Client: My target is a cyclic nucleotide-binding protein from Pseudomonadota, possibly a single domain of it: MSERFDFTKMFRGDEEVRALKAGDVLFREGDPGDLMYVVKSGDMEIMVRNHVLEQAGPGCIVGELALVDNSPRSATVTAVTDCEVIPIDRRGFTFMIQNTPFFALHVMGVLADRLRGMNVRPLAD

My starting nanobody is: QLQLVESGGGLVQAGGSMRLSCAASRNIIFYIMGWHRQAPGKQRELVAKIFGGTTDYADSVKGRFTISRDNTKNTVYLQMNSLKVEDTAVYYCAAHPVLGIGDYWGQGTQVTVSS

Computed backbone of the complex, before any changes:
């Protein structure tokens, strides 16, 4: 297995986080946005049209499409537990792409997994 | 909170060289480190930045300035050669976290290039 990018090894411990309480919405489908987020702690749900596509725990990314292609939010992301997320802007994203090619592979892998999940995942669980 | 302290500025003759240092209060490995400058009456501009092994420079300083870092000393350097009067400015060390959106700035160090 090739080496995998792991955000948790990049955590300094002193990051400025956005704190969310269980039930809080980080962003909604259709919203504009210019940040992605890494989950530092807690668990989040990724939903499209009220169907849960994926659970996102520590180290997972959400909202990356805003930085990939400047699209509106493609899903609603909601905290399932109390969460802390770390925002990443275009400057941090671009430097990671340029300096850590495994980060680019990781983002592509996340997108591929989510695409596969949309194609085969039952709409209701 | 990350703190940055610049040193090494002063007066230098045109054509001369000077090295600036920026000491950070903690590990800088996951920060995009950089030097900016602000000349009198002008806006602050990026001079150079470094992350990992990648460096980038403003066109006005390419070939004359070199940014480097020593992660074991939490220090970033700017080697400035072939200085011009136009390089006169307050030079600021900056850090942008790879994970995060806030910037951290030093207080600046004056560089004056006399003709």
């Amino acid at each position: 297995m090739s080496e995998r990018f792991d955000f948790t090894k990049m955590f300094r411990g002193d990051e400025e986080v956005r704190a969310l309480k269980a039930g809080d919405v980080l962003f909604r489908e259709g919203d504009p946005g210019d940040l992605m987020y890494v989950v530092k702690s807690g668990d989040m749900e990724i939903m499209v049209r009220n169907h849960v596509l994926e659970q996102a725990g520590p180290g997972c990314i959400v909202g990356e499409l805003a930085l990939v292609d400047n699209s509106p939010r493609s899903a609603t992301v909601t905290a399932v537990t109390d969460c802390e997320v770390i925002p990443i802007d275009r400057r941090g994203f671009t430097f990671m792409i340029q300096n850590t090619p495994f980060f680019a592979l990781h983002v592509m892998g996340v997108l591929a997994d989510r695409l596969r999940g949309m194609n085969v995942r039952p709409l209701a669980d | 909170q990350l703190q940055l302290v610049e040193s090494g500025g002063g007066l230098v003759q045109a054509g001369g060289s000077m090295r600036l240092s920026c000491a950070a209060s903690r590990n800088i490995i996951f920060y995009i480190m950089g030097w900016h400058r602000q000349a009198p009456g002008k806006q602050r501009e990026l001079v150079a930045k470094i992350f990992g092994g990648t460096t980038d420079y403003a066109d006005s300083v390419k070939g004359r300035f070199t940014i480097s870092r020593d992660n074991t000393k939490n220090t970033v350097y700017l080697q400035m050669n072939s200085l011009k009067v136009e390089d006169t400015a307050v030079y600021y060390c900056a850090a942008h976290p790879v994970l995060g959106i806030g910037d951290y700035w030093g207080q600046g160090t004056q560089v004056t290039v006399s003709s």

What does the site look like?

Consultant: It combines helical target residues, including Phe7, Met10, Arg91, Phe95 and Asn99, with a strand from Ile86 to Ile88 and loop residues such as Arg12, Glu16 and Asp89. The nanobody's CDR1, CDR2 and CDR3 loops all reach it. Numbering runs sequentially along each chain, without an antibody scheme. All structures and outcomes here are computed from modelled interfaces rather than measured. Each round is compared with the template, the best design so far.

Client: What does G53S+D103Q do to the starting design?

Consultant: It ranks far lower. In the template, CDR2's Gly53 grazes target Asn99, and CDR3's Asp103 forms a salt bridge with target Arg91. Neutral glutamine gives up that charge pairing, a plausible cost, but the variant has no reliable pose to show which substitution matters.

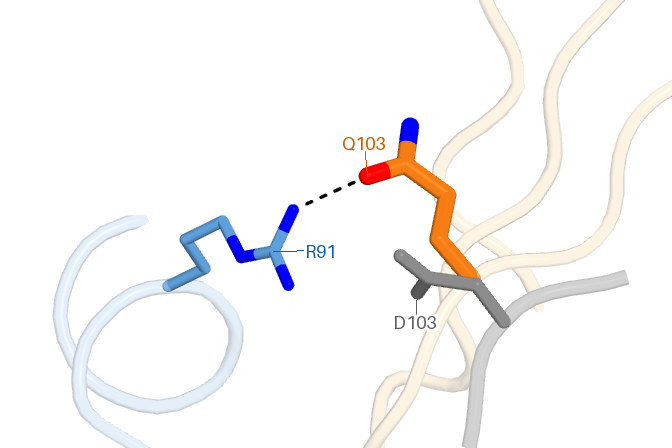
D103Q beside target Arg91, with the old side chain gray, the new one orange and the target blue. In every panel, a dashed line is a polar contact in that particular model; a bond that most other predictions lack is treated as absent in the text.

Client: How about F30N+I32E, both in CDR1?

Consultant: Predicted binding is essentially unchanged, so the template stays. Phe30 rests against target Met10, whereas Asn30 hydrogen-bonds to its backbone. Ile32 lies against target Arg91 and Phe95; Glu32 keeps the Phe95 contact and forms a salt bridge with Arg91. Meanwhile, binder Tyr31 loses target Arg12, and binder Val98 loses target Met10. The gains and losses may cancel.

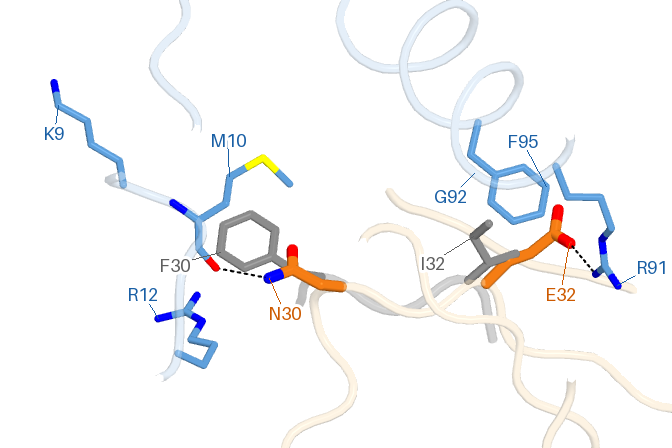
F30N+I32E with target Met10, Arg12, Arg91 and Phe95.

Client: And F30N+K49L?

Consultant: That is a predicted gain, and it becomes the template. Asn30 again bonds to the backbone of target Met10, with the same losses at binder Tyr31 and Val98. In CDR2, Lys49 hardly reaches target Phe95, while Leu49 settles against it. A hydrophobic side chain suits that aromatic ring and may explain the gain, though K49L is never tested alone.

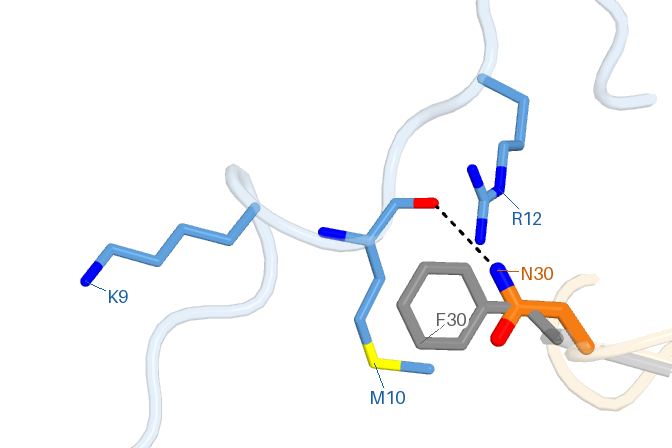
F30N near target Lys9, Met10 and Arg12.

Client: With those carried forward, what comes of F51H+I101S?

Consultant: A large predicted loss. The template's Phe51, in CDR2, contacts target Phe95 and Asn99, and its Ile101, in CDR3, leans on target Pro87 and Asp89. Both replacements are more polar, and serine is much smaller than isoleucine. Packing may suffer in both loops, but the variant cannot be placed with confidence.

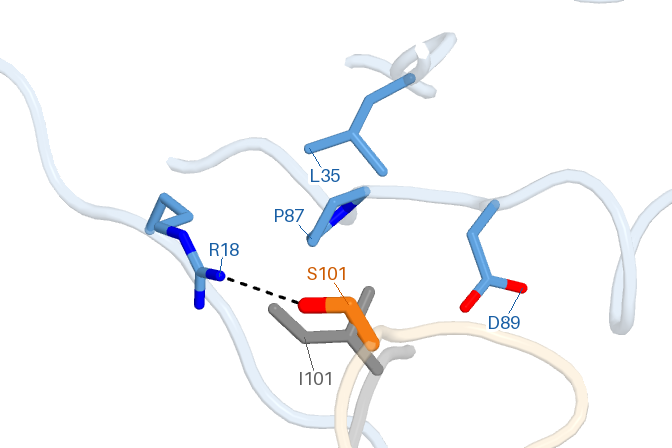
I101S among target Leu35, Pro87 and Asp89.

Client: What about N30M+I101K?

Consultant: It is predicted to bind much more weakly, and its pose is uncertain. Methionine cannot reproduce the hydrogen bond from binder Asn30 to the backbone of target Met10. Lysine puts a long, charged chain where binder Ile101 fits against target Pro87 and Asp89. Either could be responsible.

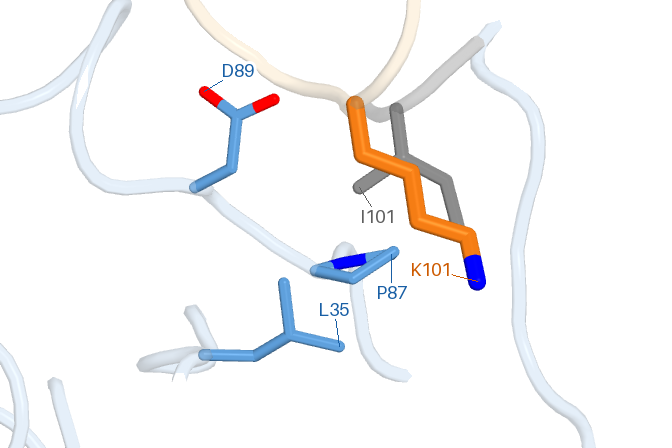
I101K with target Leu35, Pro87 and Asp89.

Client: How does I32L+L49K fare?

Consultant: It is computed to be strongly unfavorable. Binder Ile32 and Leu49 both touch target Phe95, with Ile32 also meeting target Arg91. Restoring lysine probably gives up the packing at position 49, while leucine changes the branching at 32. No dependable structure confirms either effect.

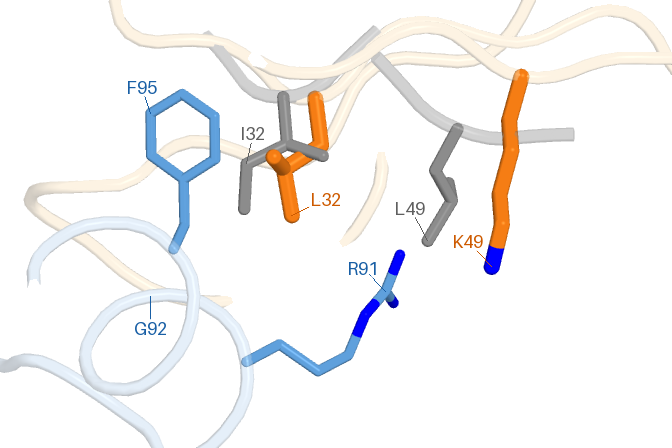
I32L+L49K around target Arg91, Gly92 and Phe95.

Client: What happens with G100A+D103R, in CDR3?

Consultant: The pair is predicted to diminish binding sharply, leaving no convincing pose. Binder Gly100 makes a backbone-to-backbone hydrogen bond with target Pro87, where even an added methyl group might interfere. Arginine at 103 replaces the acidic partner of target Arg91 with a potentially repelling charge.

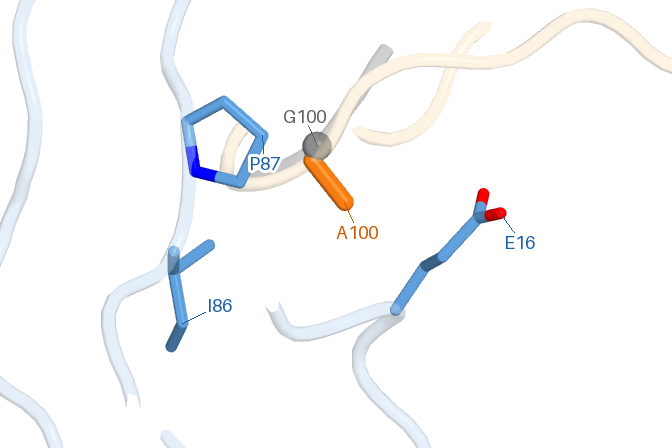
G100A laid onto the template's pose, near target Glu16, Ile86 and Pro87.

Client: And the round with I29F+D103K?

Consultant: It ranks lower. CDR1's Ile29 only brushes target Arg12, and Phe29 finds no lasting contact. Lys103 puts a positive charge near target Arg91 in place of the salt bridge, which likely outweighs new contacts from binder Thr54 to target Phe95 and binder Gly102 to target Glu16. Since a pose survives this charge reversal, the partner substitutions may have contributed to the larger losses with D103Q and D103R.

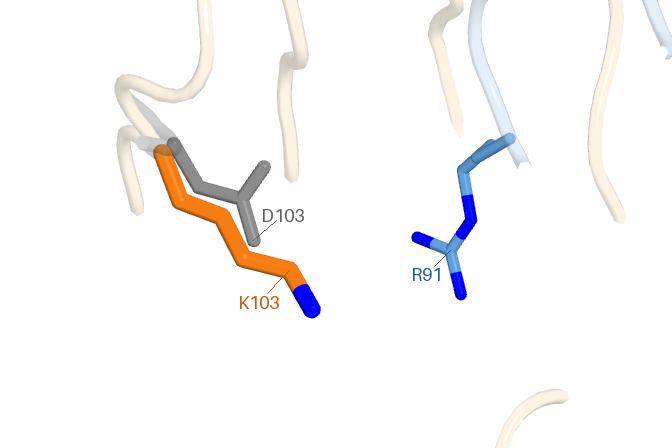
D103K beside target Arg91.

Client: What is the prediction for I32E+H96R?

Consultant: It is computed to be highly unfavorable, with no trustworthy placement. In the template, CDR3's His96 hydrogen-bonds to target Asp89 and nestles against Asp89 and Arg91. Arginine there could crowd or repel target Arg91. Glu32 puts a charge where Ile32 meets target Arg91 and Phe95, but it appeared in a neutral round, so suspicion leans toward H96R.

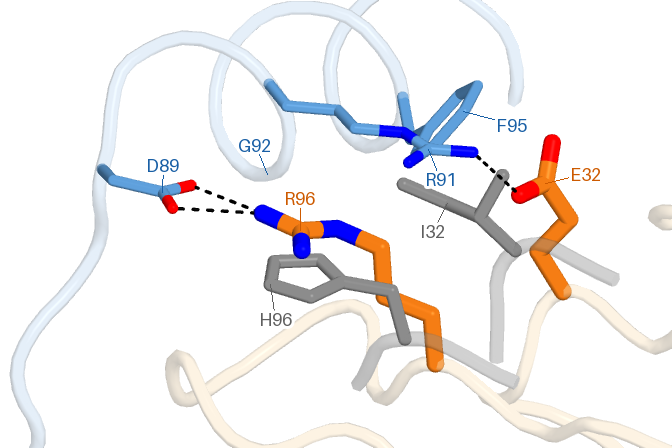
I32E+H96R with target Asp89, Arg91 and Phe95.

Client: How does I29D+H96D compare?

Consultant: It ranks far below the template. Binder Ile29 has little contact with target Arg12 to lose. Aspartate at 96 might attract target Arg91, but it would also face target Asp89, the histidine's hydrogen-bond partner. Repulsion there is only an inference, as the new contacts are unresolved.

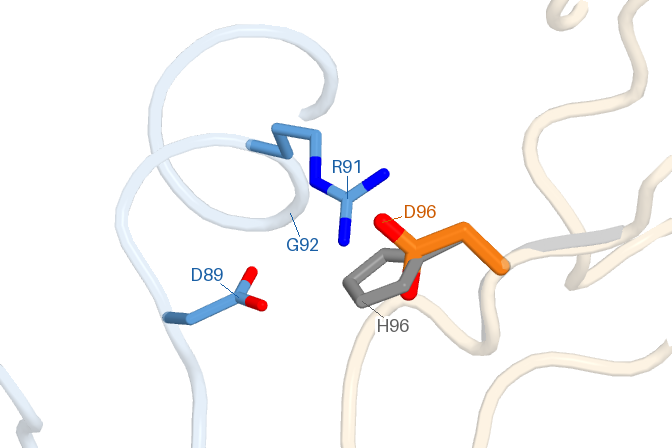
H96D overlaid on the template's pose, with target Asp89, Arg91 and Gly92.

Client: What about N30Q+G52T?

Consultant: That gives a predicted loss. Gln30 keeps the bond to the backbone of target Met10 and adds packing against Met10 and Arg12. In CDR2, Thr52 hydrogen-bonds to target Asn99, which Gly52 only skims, but binder Gly53 loses its backbone bond to that residue. The exchange may be costly, although the contacts do not clearly explain the result.

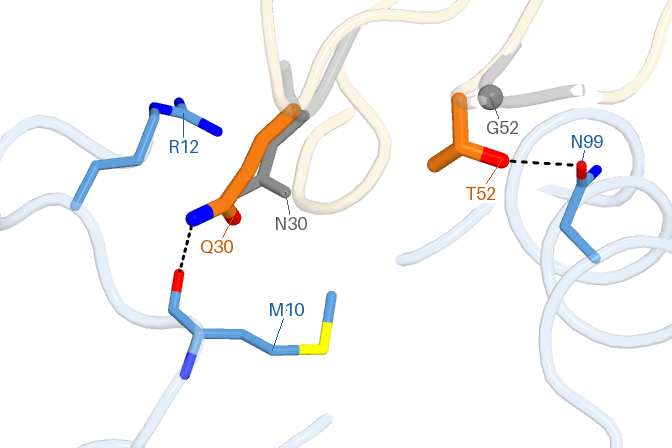
N30Q+G52T with target Met10, Arg12 and Asn99.

Client: And G52H+H96Q?

Consultant: This variant is predicted to bind far more weakly and has no settled pose. Histidine adds bulk at binder position 52, next to target Asn99. Glutamine at 96 can still make hydrogen bonds but lacks the ring that rests on target Asp89 and Arg91. Shape may matter at both positions.

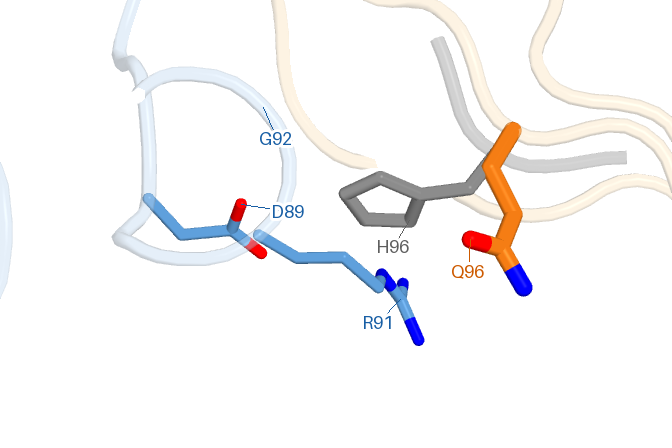
H96Q near target Asp89, Arg91 and Gly92.

Client: What does G53N+I101T do?

Consultant: It is predicted to boost binding greatly, and both substitutions join the template. Asn53 keeps the backbone bond that Gly53 makes to target Asn99. Thr101 gives up isoleucine's contact with target Asp89 but retains Pro87, reaches Leu35, and hydrogen-bonds to Glu16 through both backbone and side chain. Binder Thr54 also gains contact with target Phe95. Threonine may fit because it combines a hydroxyl with the branching that serine and lysine lack, though the credit belongs to the pair.

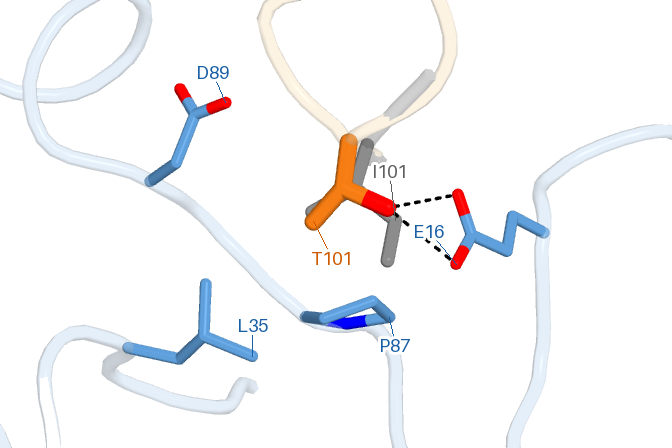
I101T among target Glu16, Leu35, Pro87 and Asp89.

Client: On that template, how does L99F+G102T do in CDR3?

Consultant: It ranks higher and is carried forward. Leu99 sits among target Phe7, Met10, Glu15 and Ile88. Phe99 keeps those, adds target Phe11 and Ile86, and bonds backbone to backbone with Glu16. Thr102 makes backbone and side-chain hydrogen bonds to target Glu16, which Gly102 scarcely meets. Fuller hydrophobic packing and these bonds seem to outweigh losing binder Arg26's salt bridge to target Asp14 and binder Val98's contact with target Gly92.

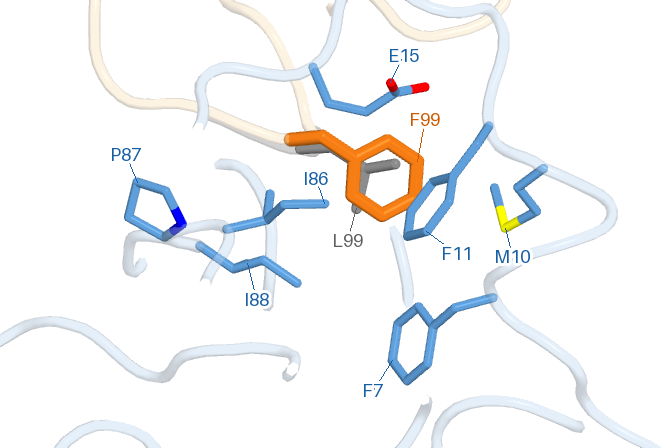
L99F surrounded by target Phe7, Met10, Phe11, Ile86 and Ile88.

Client: What about I32F+G100Y?

Consultant: The predicted loss is large. Aromatic rings replace binder Ile32, against target Arg91 and Phe95, and binder Gly100, whose backbone bonds to target Pro87. There may be too little room at either spot, but no credible pose emerges to show it.

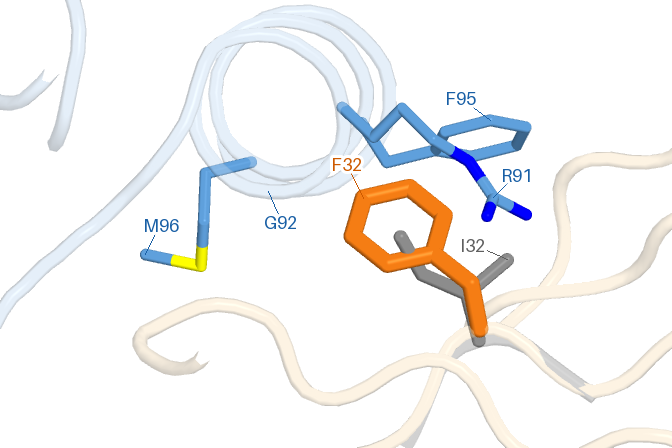
I32F placed on the template's pose, near target Arg91, Phe95 and Met96.

Client: And V98M+F99D?

Consultant: It is computed to be very unfavorable, and its placement is unclear. Aspartate at 99 removes the ring and would bring a charge into the target's hydrophobic patch, close to acidic Glu15 and Glu16. That seems a likely cost, though methionine could also disturb the fit of CDR3's Val98 against target Met96.

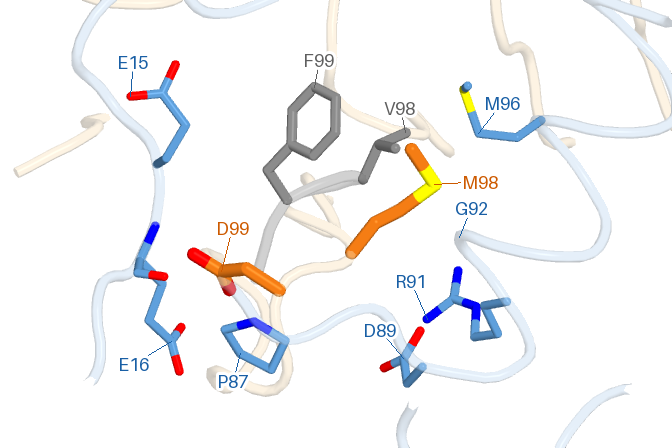
V98M+F99D laid onto the template's pose, with target Glu15, Glu16 and Met96.

Client: How does T54S+F99I rank?

Consultant: Far lower. Serine lacks the methyl group of CDR2's Thr54, a residue lying against target Phe95 and Gln98. Isoleucine may fill the patch around target Phe7 and Ile88 poorly. Earlier templates manage with leucine at 99, so branching or T54S could matter more than size; without a firm pose, that stays open.

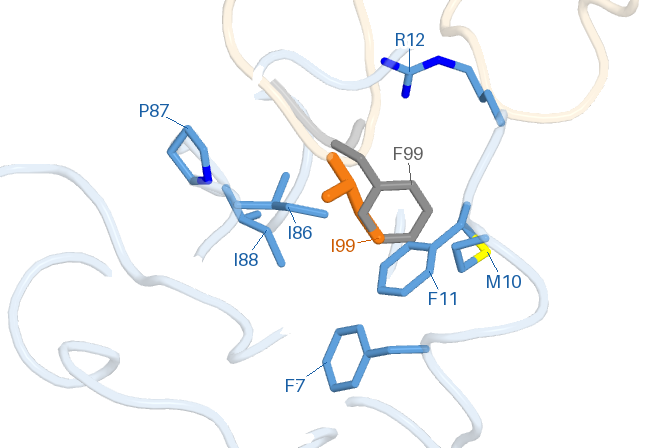
F99I among target Phe7, Met10, Phe11 and Ile88.

Client: What happens with H96R+P97D?

Consultant: It is predicted to diminish binding severely, with no reliable arrangement on the target. Arginine again replaces the histidine that fits target Asp89 and Arg91. Binder Pro97 has no persistent target contact, but its rigid ring may help shape CDR3, so either substitution could contribute.

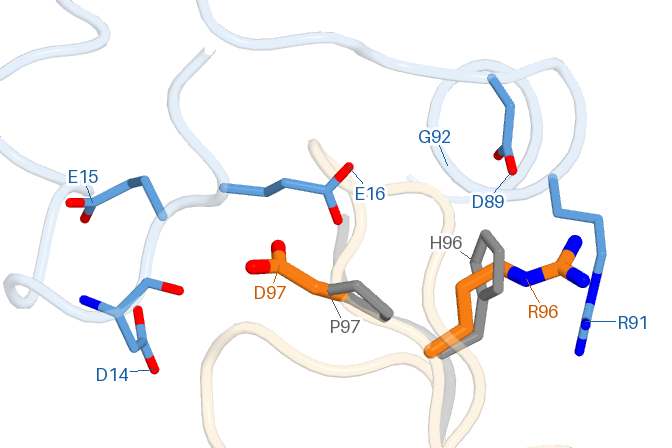
H96R+P97D overlaid on the template's pose, with target Glu16, Asp89 and Arg91.

Client: Which design ranks highest overall?

Consultant: The one carrying F30N+K49L+G53N+L99F+I101T+G102T. It is predicted to bind much more tightly than the start, with a confidently modelled interface. Its sequence is: QLQLVESGGGLVQAGGSMRLSCAASRNIINYIMGWHRQAPGKQRELVALIFGNTTDYADSVKGRFTISRDNTKNTVYLQMNSLKVEDTAVYYCAAHPVFGTTDYWGQGTQVTVSS

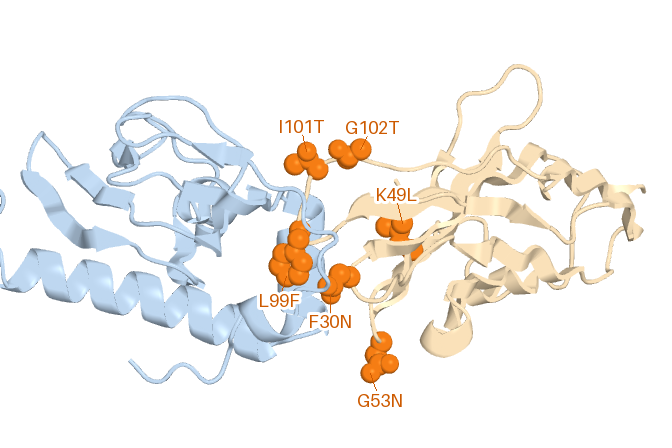
The whole final complex, with the target pale blue, the binder pale orange and side chains that differ from the start as orange spheres.

Client: So what does this target want from a binder?

Consultant: The substitutions come in pairs, so preferences at single positions are inferences. In CDR3, the predictions favor aromatic Phe99 in the patch around target Phe7, Met10, Phe11 and Ile88, Gly100 against the backbone of target Pro87, and threonines at 101 and 102 to hydrogen-bond with target Glu16. They also favor keeping binder His96 beside target Asp89 and Arg91, and acidic Asp103 paired with that arginine.

Around target Phe95, they favor nonpolar surface from binder Ile32, Leu49, Phe51 and Thr54, although Glu32 is tolerated in one pairing. Binder Asn30 and the backbone at 53 supply hydrogen bonds to target Met10 and Asn99, respectively. On the binder, the predictions argue against positive charge at 101 or 103, aspartate or isoleucine at 99, replacing His96, and adding bulk at Gly52 or Gly100.